Interviewer: The target is a KTSC domain-containing protein from Sphingobacteriales: MPSAVIKSYRYDGDTQIFEVVYHSGKVYHYLNVPESEYRLFKATMVKGIWFNRHIKNKYAFKEVTPGLNQTDLFTT

The starting design is an antibody Fv: VH: QVQLVQSGAEVKKPGASVKVSCKASGYTSTDLNMNWMRQAPGQGLEWMGWISDIFDEITYADKFQGRVTFTLDTSISTAYMELSRLRSDDTAVYYCARKRPNSGTNALAYWGQGTLVTVSS VL: DVVMTQSPLSLPVTLGQPASISCRSSQSLYNIYGITYLHWYLQKPGQSPQLLIYLVSNRASGVPDRFSGSGSGTDFTLKISRVEAEDVGVYYCMQRLGITYTFGQGTKLEIK

Predicted starting complex, target first:
């Protein structure tokens, strides 16, 4: 169930950082994701499959750990 | 070559609204994102917020929340900033600016020429 | 909000001499990405701002190598090794730690 795995997502075009929140509660920020890649992800009907094929293994990422005093773009 | 061309200077009375345009040209991407800044006479730069068409994202700086509206017309590559309920301390030069296409640095590489808005009774 | 504080606010400099401008943030600009979104802009008299330095230390296209940036955490510096007449204007640092941007108050560089 690819799309059911991803709970929510955000993308910041100014920094090219792509946030993915999984239903497990894990949060990842993918780095240097081009705007064109995000546009294609947003348009697909099979987001989980598309993401695994085109983003997950192609771009560097950081896991965001809940409860740690960390600084990221989306903590406001 | 990327260019941002803004609409001309405006004189407004307190309580009115102003809408500044910023037309982008010279790049092949259809993506239109835009940051807005202002600069009161003799003062520093102040960020007002940004809008992006491709991401359906709008962020307004807290100071302007509720008074400013950003819009885009992608068919003519033009961004707009509308500021309502003007007062004399809104007198400033208003700038549009954007990052280099296909860059994740968020550095504002391209700036419009500025639009002077004067608010006086 | 992250407050950016520049010093000095006014910087008279003799032609050919070095200049140094400081920018300090109210909180660390470190983030989990290892990327510091700290940029410098120059606004020459009567002109729009122009990008000078991005990501702390990278010169924008067309910027002479007499300009350099450095720093980390809360303390950042812009240096001009030999000031020329064309360098006159107001210098701004700008940051993004989260989704909002803030500018320093500006440093006016003048030839004395």
């Amino acid at each position: 169930m690819p799309s059911a795995v991803i709970k929510s997502y955000r993308y910041d075009g100014d920094t090219q950082i792509f946030e993915v929140v999984y239903h497990s509660g894990k949060v990842y920020h993918y780095l240097n994701v081009p705007e064109s890649e995000y546009r294609l992800f947003k348009a697909t009907m099979v987001k989980g499959i598309w993401f695994n094929r085109h983003i997950k293994n192609k771009y560097a990422f950081k896991e965001v750990t809940p409860g740690l005093n960390q600084t990221d773009l989306f903590t406001t | 070559q990327v260019q941002l061309v803004q609409s001309g200077a405006e004189v407004k009375k307190p309580g009115a609204s102003v809408k500044v345009s910023c037309k982008a040209s010279g790049y092949t991407s259809t993506d239109l994102n835009m940051n807005w800044m202002r600069q009161a006479p003799g003062q520093g730069l102040e960020w007002m917020g940004w809008i992006s068409d491709i991401f359906d994202e709008i962020t307004y700086a807290d100071k302007f929340q509720g008074r400013v509206t950003f819009t885009l017309d992608t068919s003519i590559s033009t961004a707009y900033m509308e500021l309502s309920r003007l007062r004399s301390d809104d007198t400033a030069v208003y700038y549009c600016a954007r990052k280099r296409p296909n860059s994740g640095t968020n550095a504002l590489a391209y700036w419009g020429q500025g639009t002077l808005v004067t608010v006086s009774s | 909000d992250v407050v950016m504080t520049q010093s000095p606010l006014s910087l008279p400099v003799t032609l050919g001499q070095p200049a140094s401008i400081s920018c300090r943030s109210s909180q660390s600009l470190y983030n989990i990405y290892g990327i510091t979104y700290l940029h410098w802009y120059l606004q020459k008299p009567g002109q729009s701002p122009q990008l000078l330095i991005y990501l702390v230390s990278n010169r924008a296209s067309g910027v002479p190598d007499r300009f350099s940036g450095s720093g980390s955490g809360t303390d950042f510096t812009l240096k001009i090794s030999r000031v020329e007449a064309e360098d006159v204007g107001v210098y701004y640092c700008m940051q993004r730690l989260g989704i909002t941007y803030t500018f320093g108050q500006g440093t006016k560089l003048e030839i004395k």

How do its heavy chain (HC) and light chain (LC) sit on the target?

Designer: All structures and outcomes here are computed predictions, not measurements. Numbering is sequential along each chain. HC I54 and F55 lie against a target helix, where HC D31, D56 and K99 form salt bridges with target R39, K42 and E35, respectively. HC N106 meets the target loop at D14, while LC Y33 rests among target I17, H29, L31, D72 and L73.

Interviewer: What does G to Y at HC position 104 do?

Designer: The modelled interface deteriorates. This CDR-H3 glycine only grazes target D14, T15 and Q16. The tyrosine variant cannot be placed reliably, so its contacts are unknown.

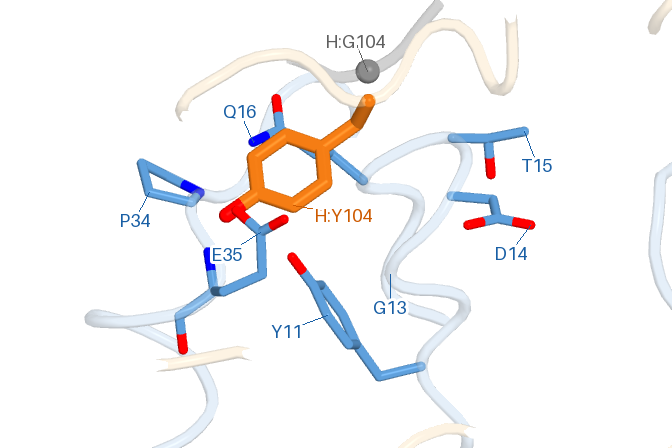
G to Y at HC position 104, overlaid on the earlier pose near target D14, T15 and Q16, with the old residue gray, the new orange and the target blue. Each close-up shows one of several predicted models, with close polar atoms joined by dashes; a bond that most other predictions lack is treated as absent in the text.

Interviewer: And G to A at the same position?

Designer: Again the modelled interface deteriorates, with no dependable pose. Since even a methyl group is unfavorable, the loop may need glycine's small size or backbone freedom.

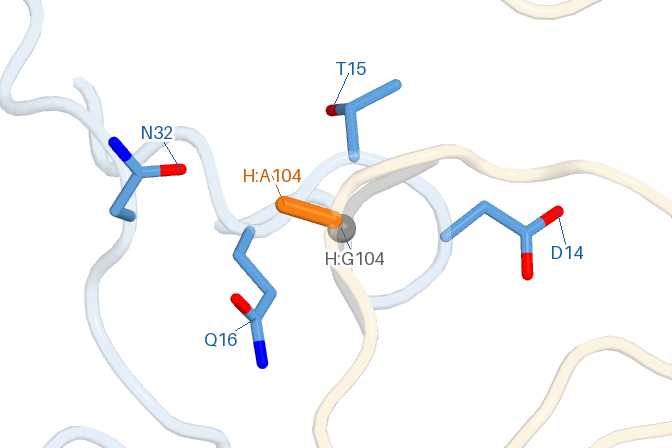
G to A at HC position 104, overlaid on the earlier pose near target D14, T15 and Q16.

Interviewer: What about Y to L at LC position 33?

Designer: The modelled interface worsens. Besides filling its patch, this CDR-L1 tyrosine hydrogen-bonds to target H29 and the backbone of target L73. Leucine's placement is uncertain, but its side chain can make neither bond.

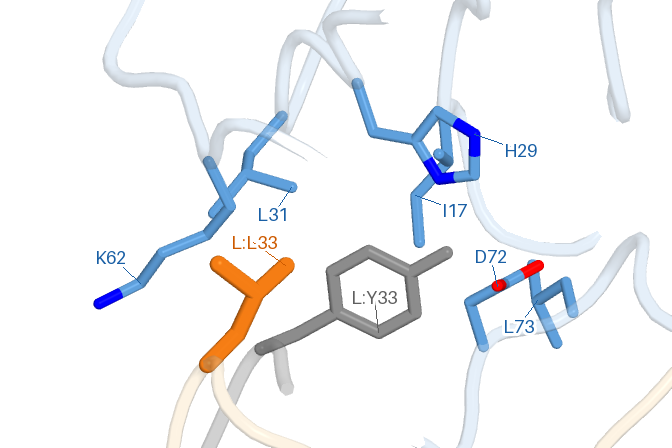
Y to L at LC position 33, overlaid on the earlier pose near target I17, H29 and L73.

Interviewer: How does S to K at HC position 103 fare?

Designer: The modelled interface is essentially unchanged, so the start remains the incumbent. Serine brushes target G13, D14, Q16 and E35, and lysine only skims D14 and Q16. HC N35 gains a hydrogen bond to target D14, without evident benefit.

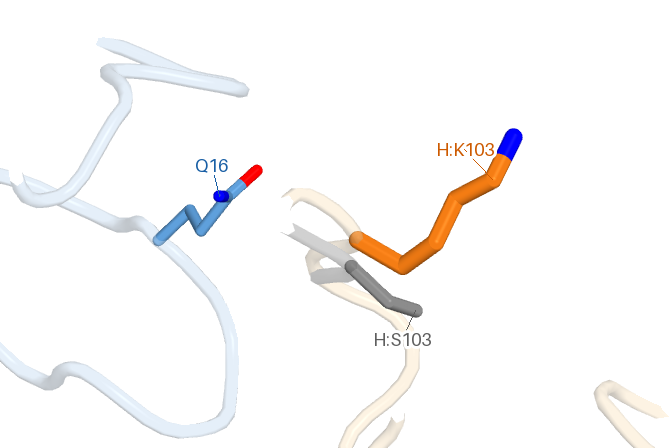
S to K at HC position 103, beside target Q16.

Interviewer: And Y to H at LC position 33?

Designer: The modelled interface deteriorates, and the pose is unresolved. Histidine is aromatic and polar, but perhaps too short to link target H29 and L73 as tyrosine does.

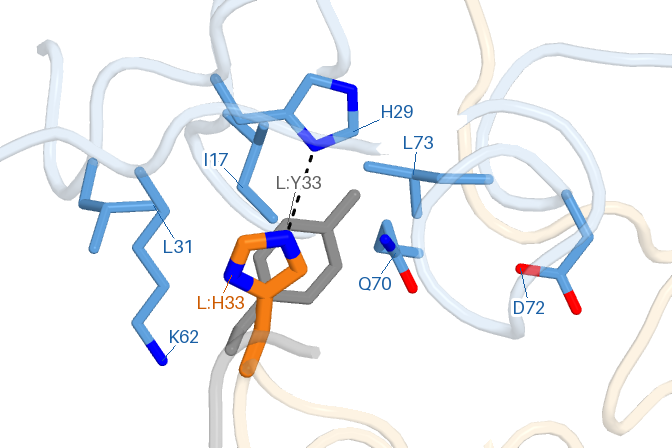
Y to H at LC position 33, with target H29, L31 and L73.

Interviewer: What if W to H at HC position 50 accompanies N to Y at HC position 102?

Designer: Together they worsen the modelled interface. The tryptophan leans on target D14, while the asparagine lightly touches target Q16 and E35. The new contacts are uncertain, and neither replacement can be blamed alone.

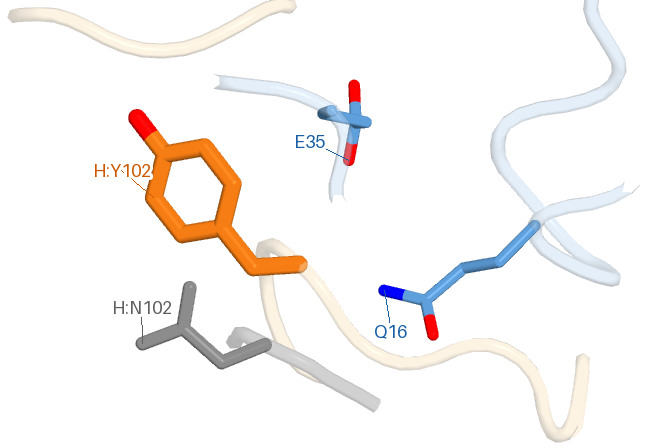
N to Y at HC position 102, near target Q16 and E35.

Interviewer: How about D to N at HC position 31 with K to R at HC position 99?

Designer: The modelled interface deteriorates. The original residues form salt bridges with target R39 and E35. Asparagine removes a charge and arginine reshapes one, so either could disturb the pairing, though there is no trustworthy pose to check.

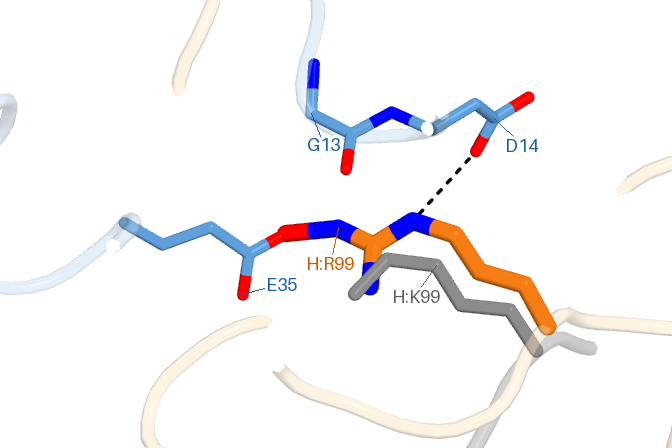
K to R at HC position 99, with target G13, D14 and E35.

Interviewer: What follows from N to D at LC position 31?

Designer: A poorer modelled interface. Asparagine sits against target T71, and the aspartate variant has no settled pose. Negative charge may be unwelcome near target D72.

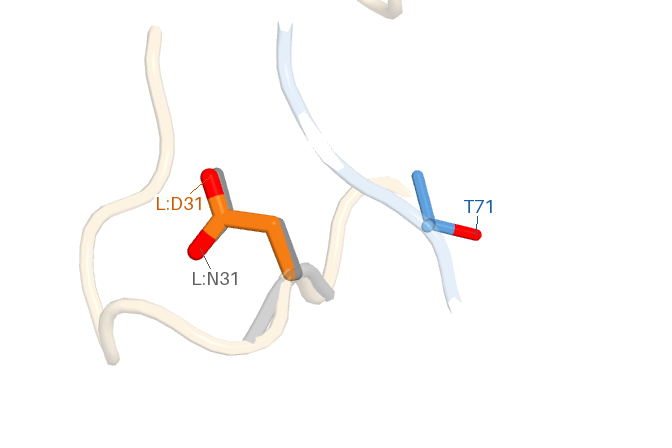
N to D at LC position 31, beside target T71.

Interviewer: And Y to K at LC position 33?

Designer: The modelled interface deteriorates here too, leaving the contacts undefined. A flexible, charged chain probably substitutes poorly for a ring against hydrophobic target I17, L31 and L73.

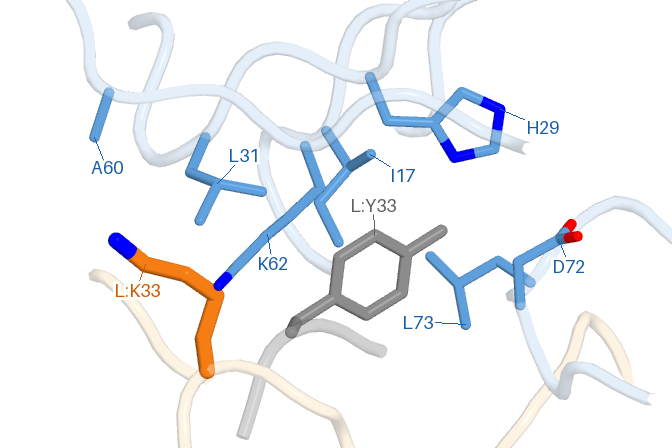
Y to K at LC position 33, overlaid on the earlier pose near target I17, L31 and L73.

Interviewer: What does S to F at HC position 29 do?

Designer: The modelled interface improves, and this variant becomes the incumbent. Neither residue touches the target consistently. Elsewhere, HC N35 gains a hydrogen bond to target D14, HC T30 loses its bond to target R39, and HC W50 leaves D14. These shifts do not explain the gain, though phenylalanine may support CDR-H1 from within.

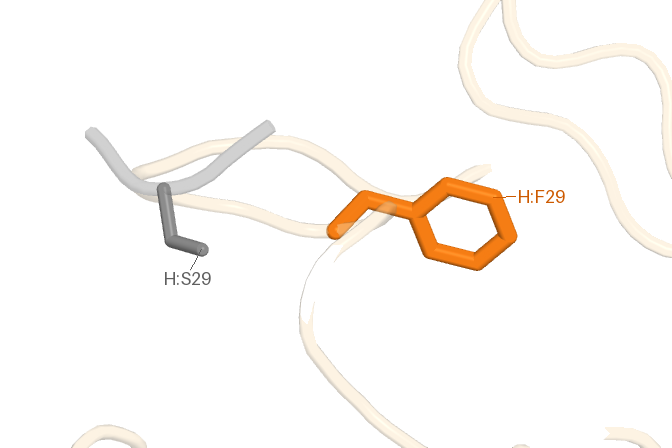
S to F at HC position 29, with the old binder overlaid on the new pose and no target residue close enough to draw.

Interviewer: On that incumbent, what about I to L at HC position 54?

Designer: The modelled interface holds level, so isoleucine stays. In CDR-H2 it contacts target E35 and Y38. Leucine trades E35 for target R39 and adds a backbone hydrogen bond to target K42, apparently an even exchange.

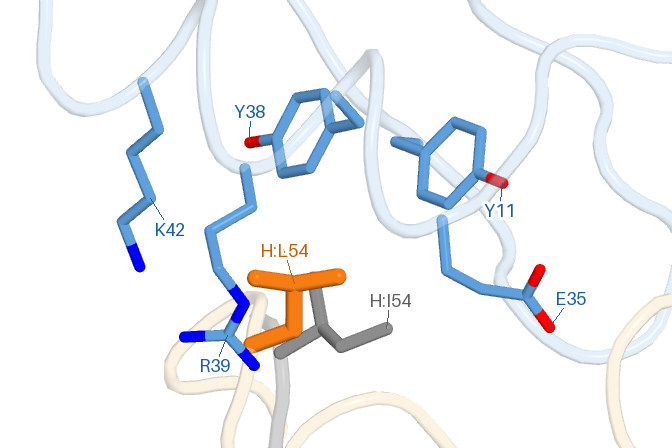
I to L at HC position 54, with target E35, Y38, R39 and K42.

Interviewer: And L to H at HC position 32 with Y to A at LC position 37?

Designer: The modelled interface deteriorates sharply, with no reliable pose. The leucine has no lasting target contact, whereas the tyrosine lies against target T15 and L73. Lost packing or a disturbed CDR-H1 could be responsible, and this trial cannot separate them.

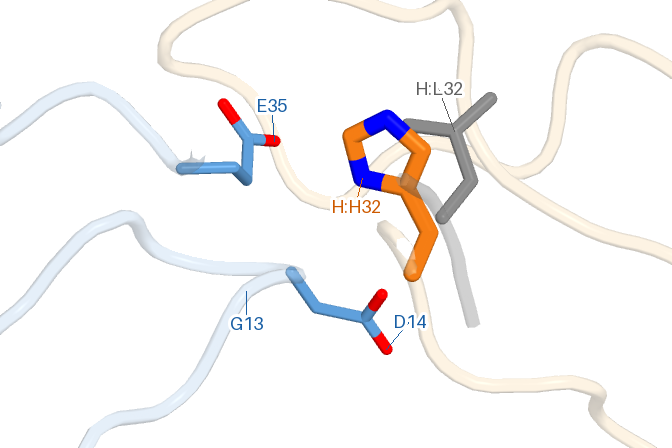
L to H at HC position 32, near target G13, D14 and E35.

Interviewer: How does N to A at HC position 106 fare?

Designer: The modelled interface improves greatly, giving a new incumbent. Alanine keeps the backbone-to-backbone hydrogen bond and packing with target D14 but gives up target T15. LC R96 gains a salt bridge to D14, and LC I99 reaches target L73. The smaller side chain may let the LC settle closer.

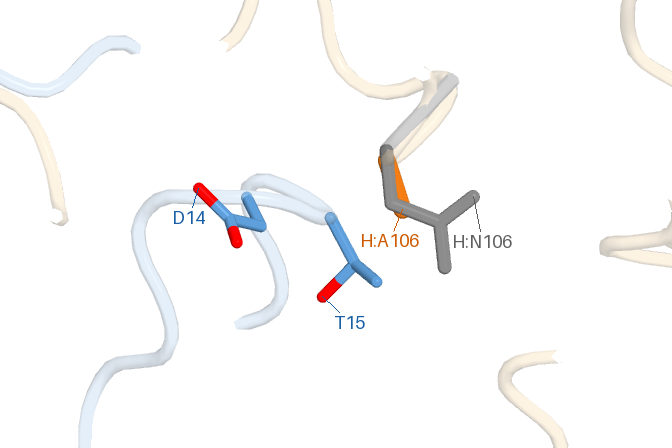
N to A at HC position 106, beside target D14 and T15.

Interviewer: With that alanine present, what does I to L at HC position 54 do?

Designer: It leaves the modelled interface about the same, and the incumbent stands. Both residues contact target E35 and Y38 and make a backbone hydrogen bond to target K42. Leucine's added contact with target R39 brings no clear advantage.

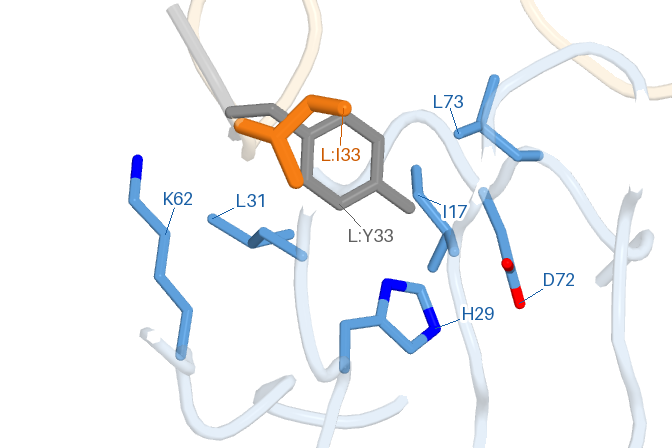
Y to I at LC position 33, with target I17, H29 and L73.

Interviewer: And the trial that precedes that leucine, N to R at HC position 102 with Y to I at LC position 33?

Designer: Against the same incumbent, the modelled interface deteriorates badly. The asparagine only skirts target Q16 and E35, while the tyrosine supplies broad packing and bonds to target H29 and L73. Its loss is a plausible cause, but the pose is uncertain and arginine may contribute. Neither this pair nor the leucine at HC position 54 is carried forward.

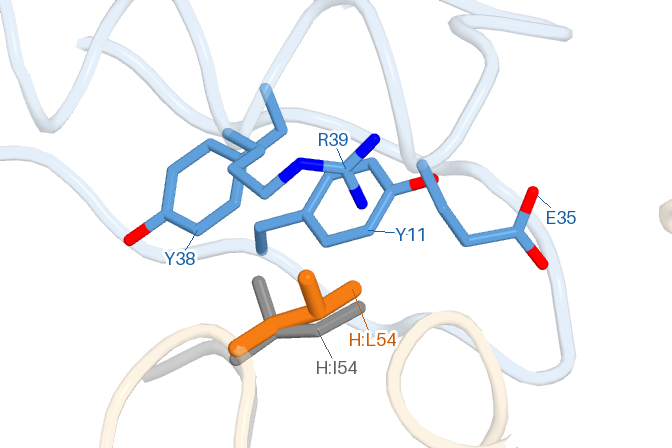
I to L at HC position 54, with target Y11, E35, Y38 and R39.

Interviewer: What about F to I at HC position 55 with A to R at HC position 106?

Designer: The modelled interface becomes far worse. The phenylalanine rests on target Y11 and Y38, and the alanine on target D14. Arginine might crowd that loop, but with paired replacements and no credible pose, the cause stays open.

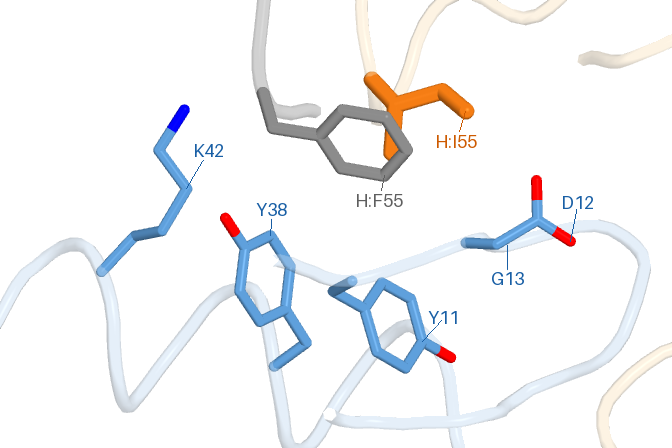
F to I at HC position 55, near target Y11 and Y38.

Interviewer: And A to G at HC position 106?

Designer: The modelled interface deteriorates, so alanine stays. Glycine preserves the backbone bond to target D14 but loses the packing, suggesting that a methyl group fills useful space.

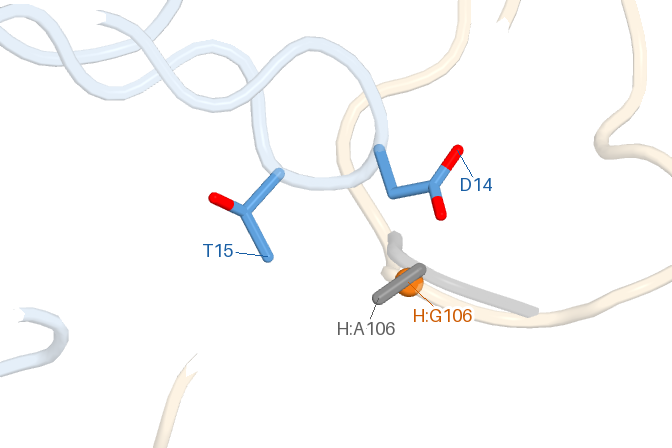
A to G at HC position 106, beside target D14 and T15.

Interviewer: What comes of F to T at HC position 55 with N to K at HC position 102?

Designer: The modelled interface improves, and both replacements are kept. Threonine retains the contacts with target Y11 and Y38, and position 102 goes from a glancing touch to a backbone hydrogen bond with target Q16. HC D31 also gains packing against target E35, and HC I54 against target Y11. Neither replacement can take the credit alone.

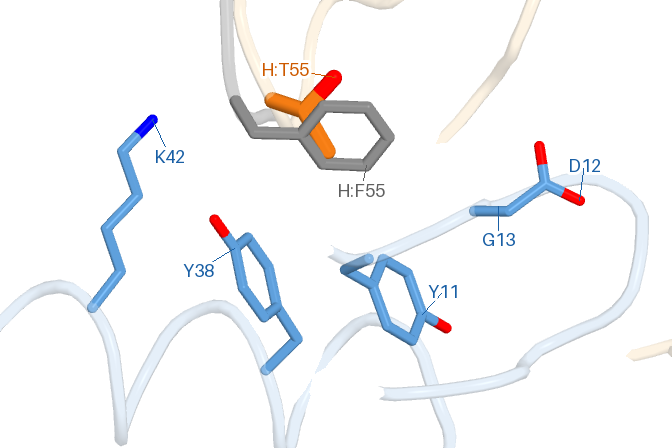
F to T at HC position 55, near target Y11 and Y38.

Interviewer: Which design ranks highest overall?

Designer: The one carrying HC F29, T55, K102 and A106, whose modelled interface is confidently placed and far better than the start's: VH: QVQLVQSGAEVKKPGASVKVSCKASGYTFTDLNMNWMRQAPGQGLEWMGWISDITDEITYADKFQGRVTFTLDTSISTAYMELSRLRSDDTAVYYCARKRPKSGTAALAYWGQGTLVTVSS VL: DVVMTQSPLSLPVTLGQPASISCRSSQSLYNIYGITYLHWYLQKPGQSPQLLIYLVSNRASGVPDRFSGSGSGTDFTLKISRVEAEDVGVYYCMQRLGITYTFGQGTKLEIK

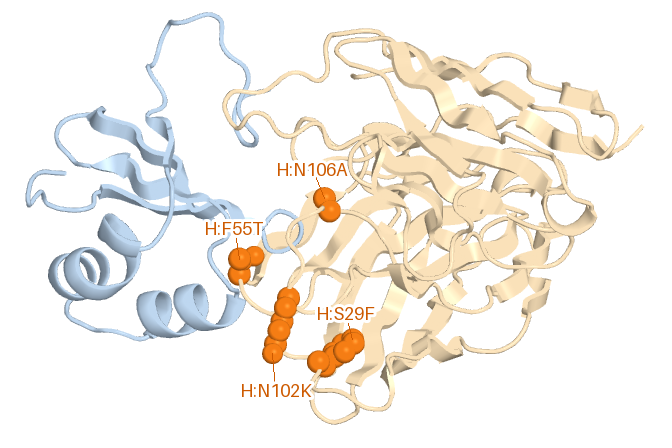
The whole final complex, with the target pale blue, the binder pale orange and side chains differing from the start as orange spheres.

Interviewer: What does this target want from a binder?

Designer: The predictions favor tyrosine at LC position 33, combining packing with hydrogen bonds to target H29 and L73. They favor polar partners around target D14, namely HC N33 and N35 and LC R96 and Y101, with a small alanine at HC position 106. Charges should be complementary: HC D31 and D53 face target R39, HC D56 faces target K42, HC E57 target R10, and HC K99 target E35.

Against target Y38, HC position 54 accepts isoleucine or leucine, and position 55 accepts threonine, at least alongside HC K102. Away from the contact surface, HC position 29 prefers phenylalanine to serine. For predicted binding, avoid replacing LC Y33, putting aspartate at LC position 31, enlarging HC G104 or stripping the methyl group from HC A106.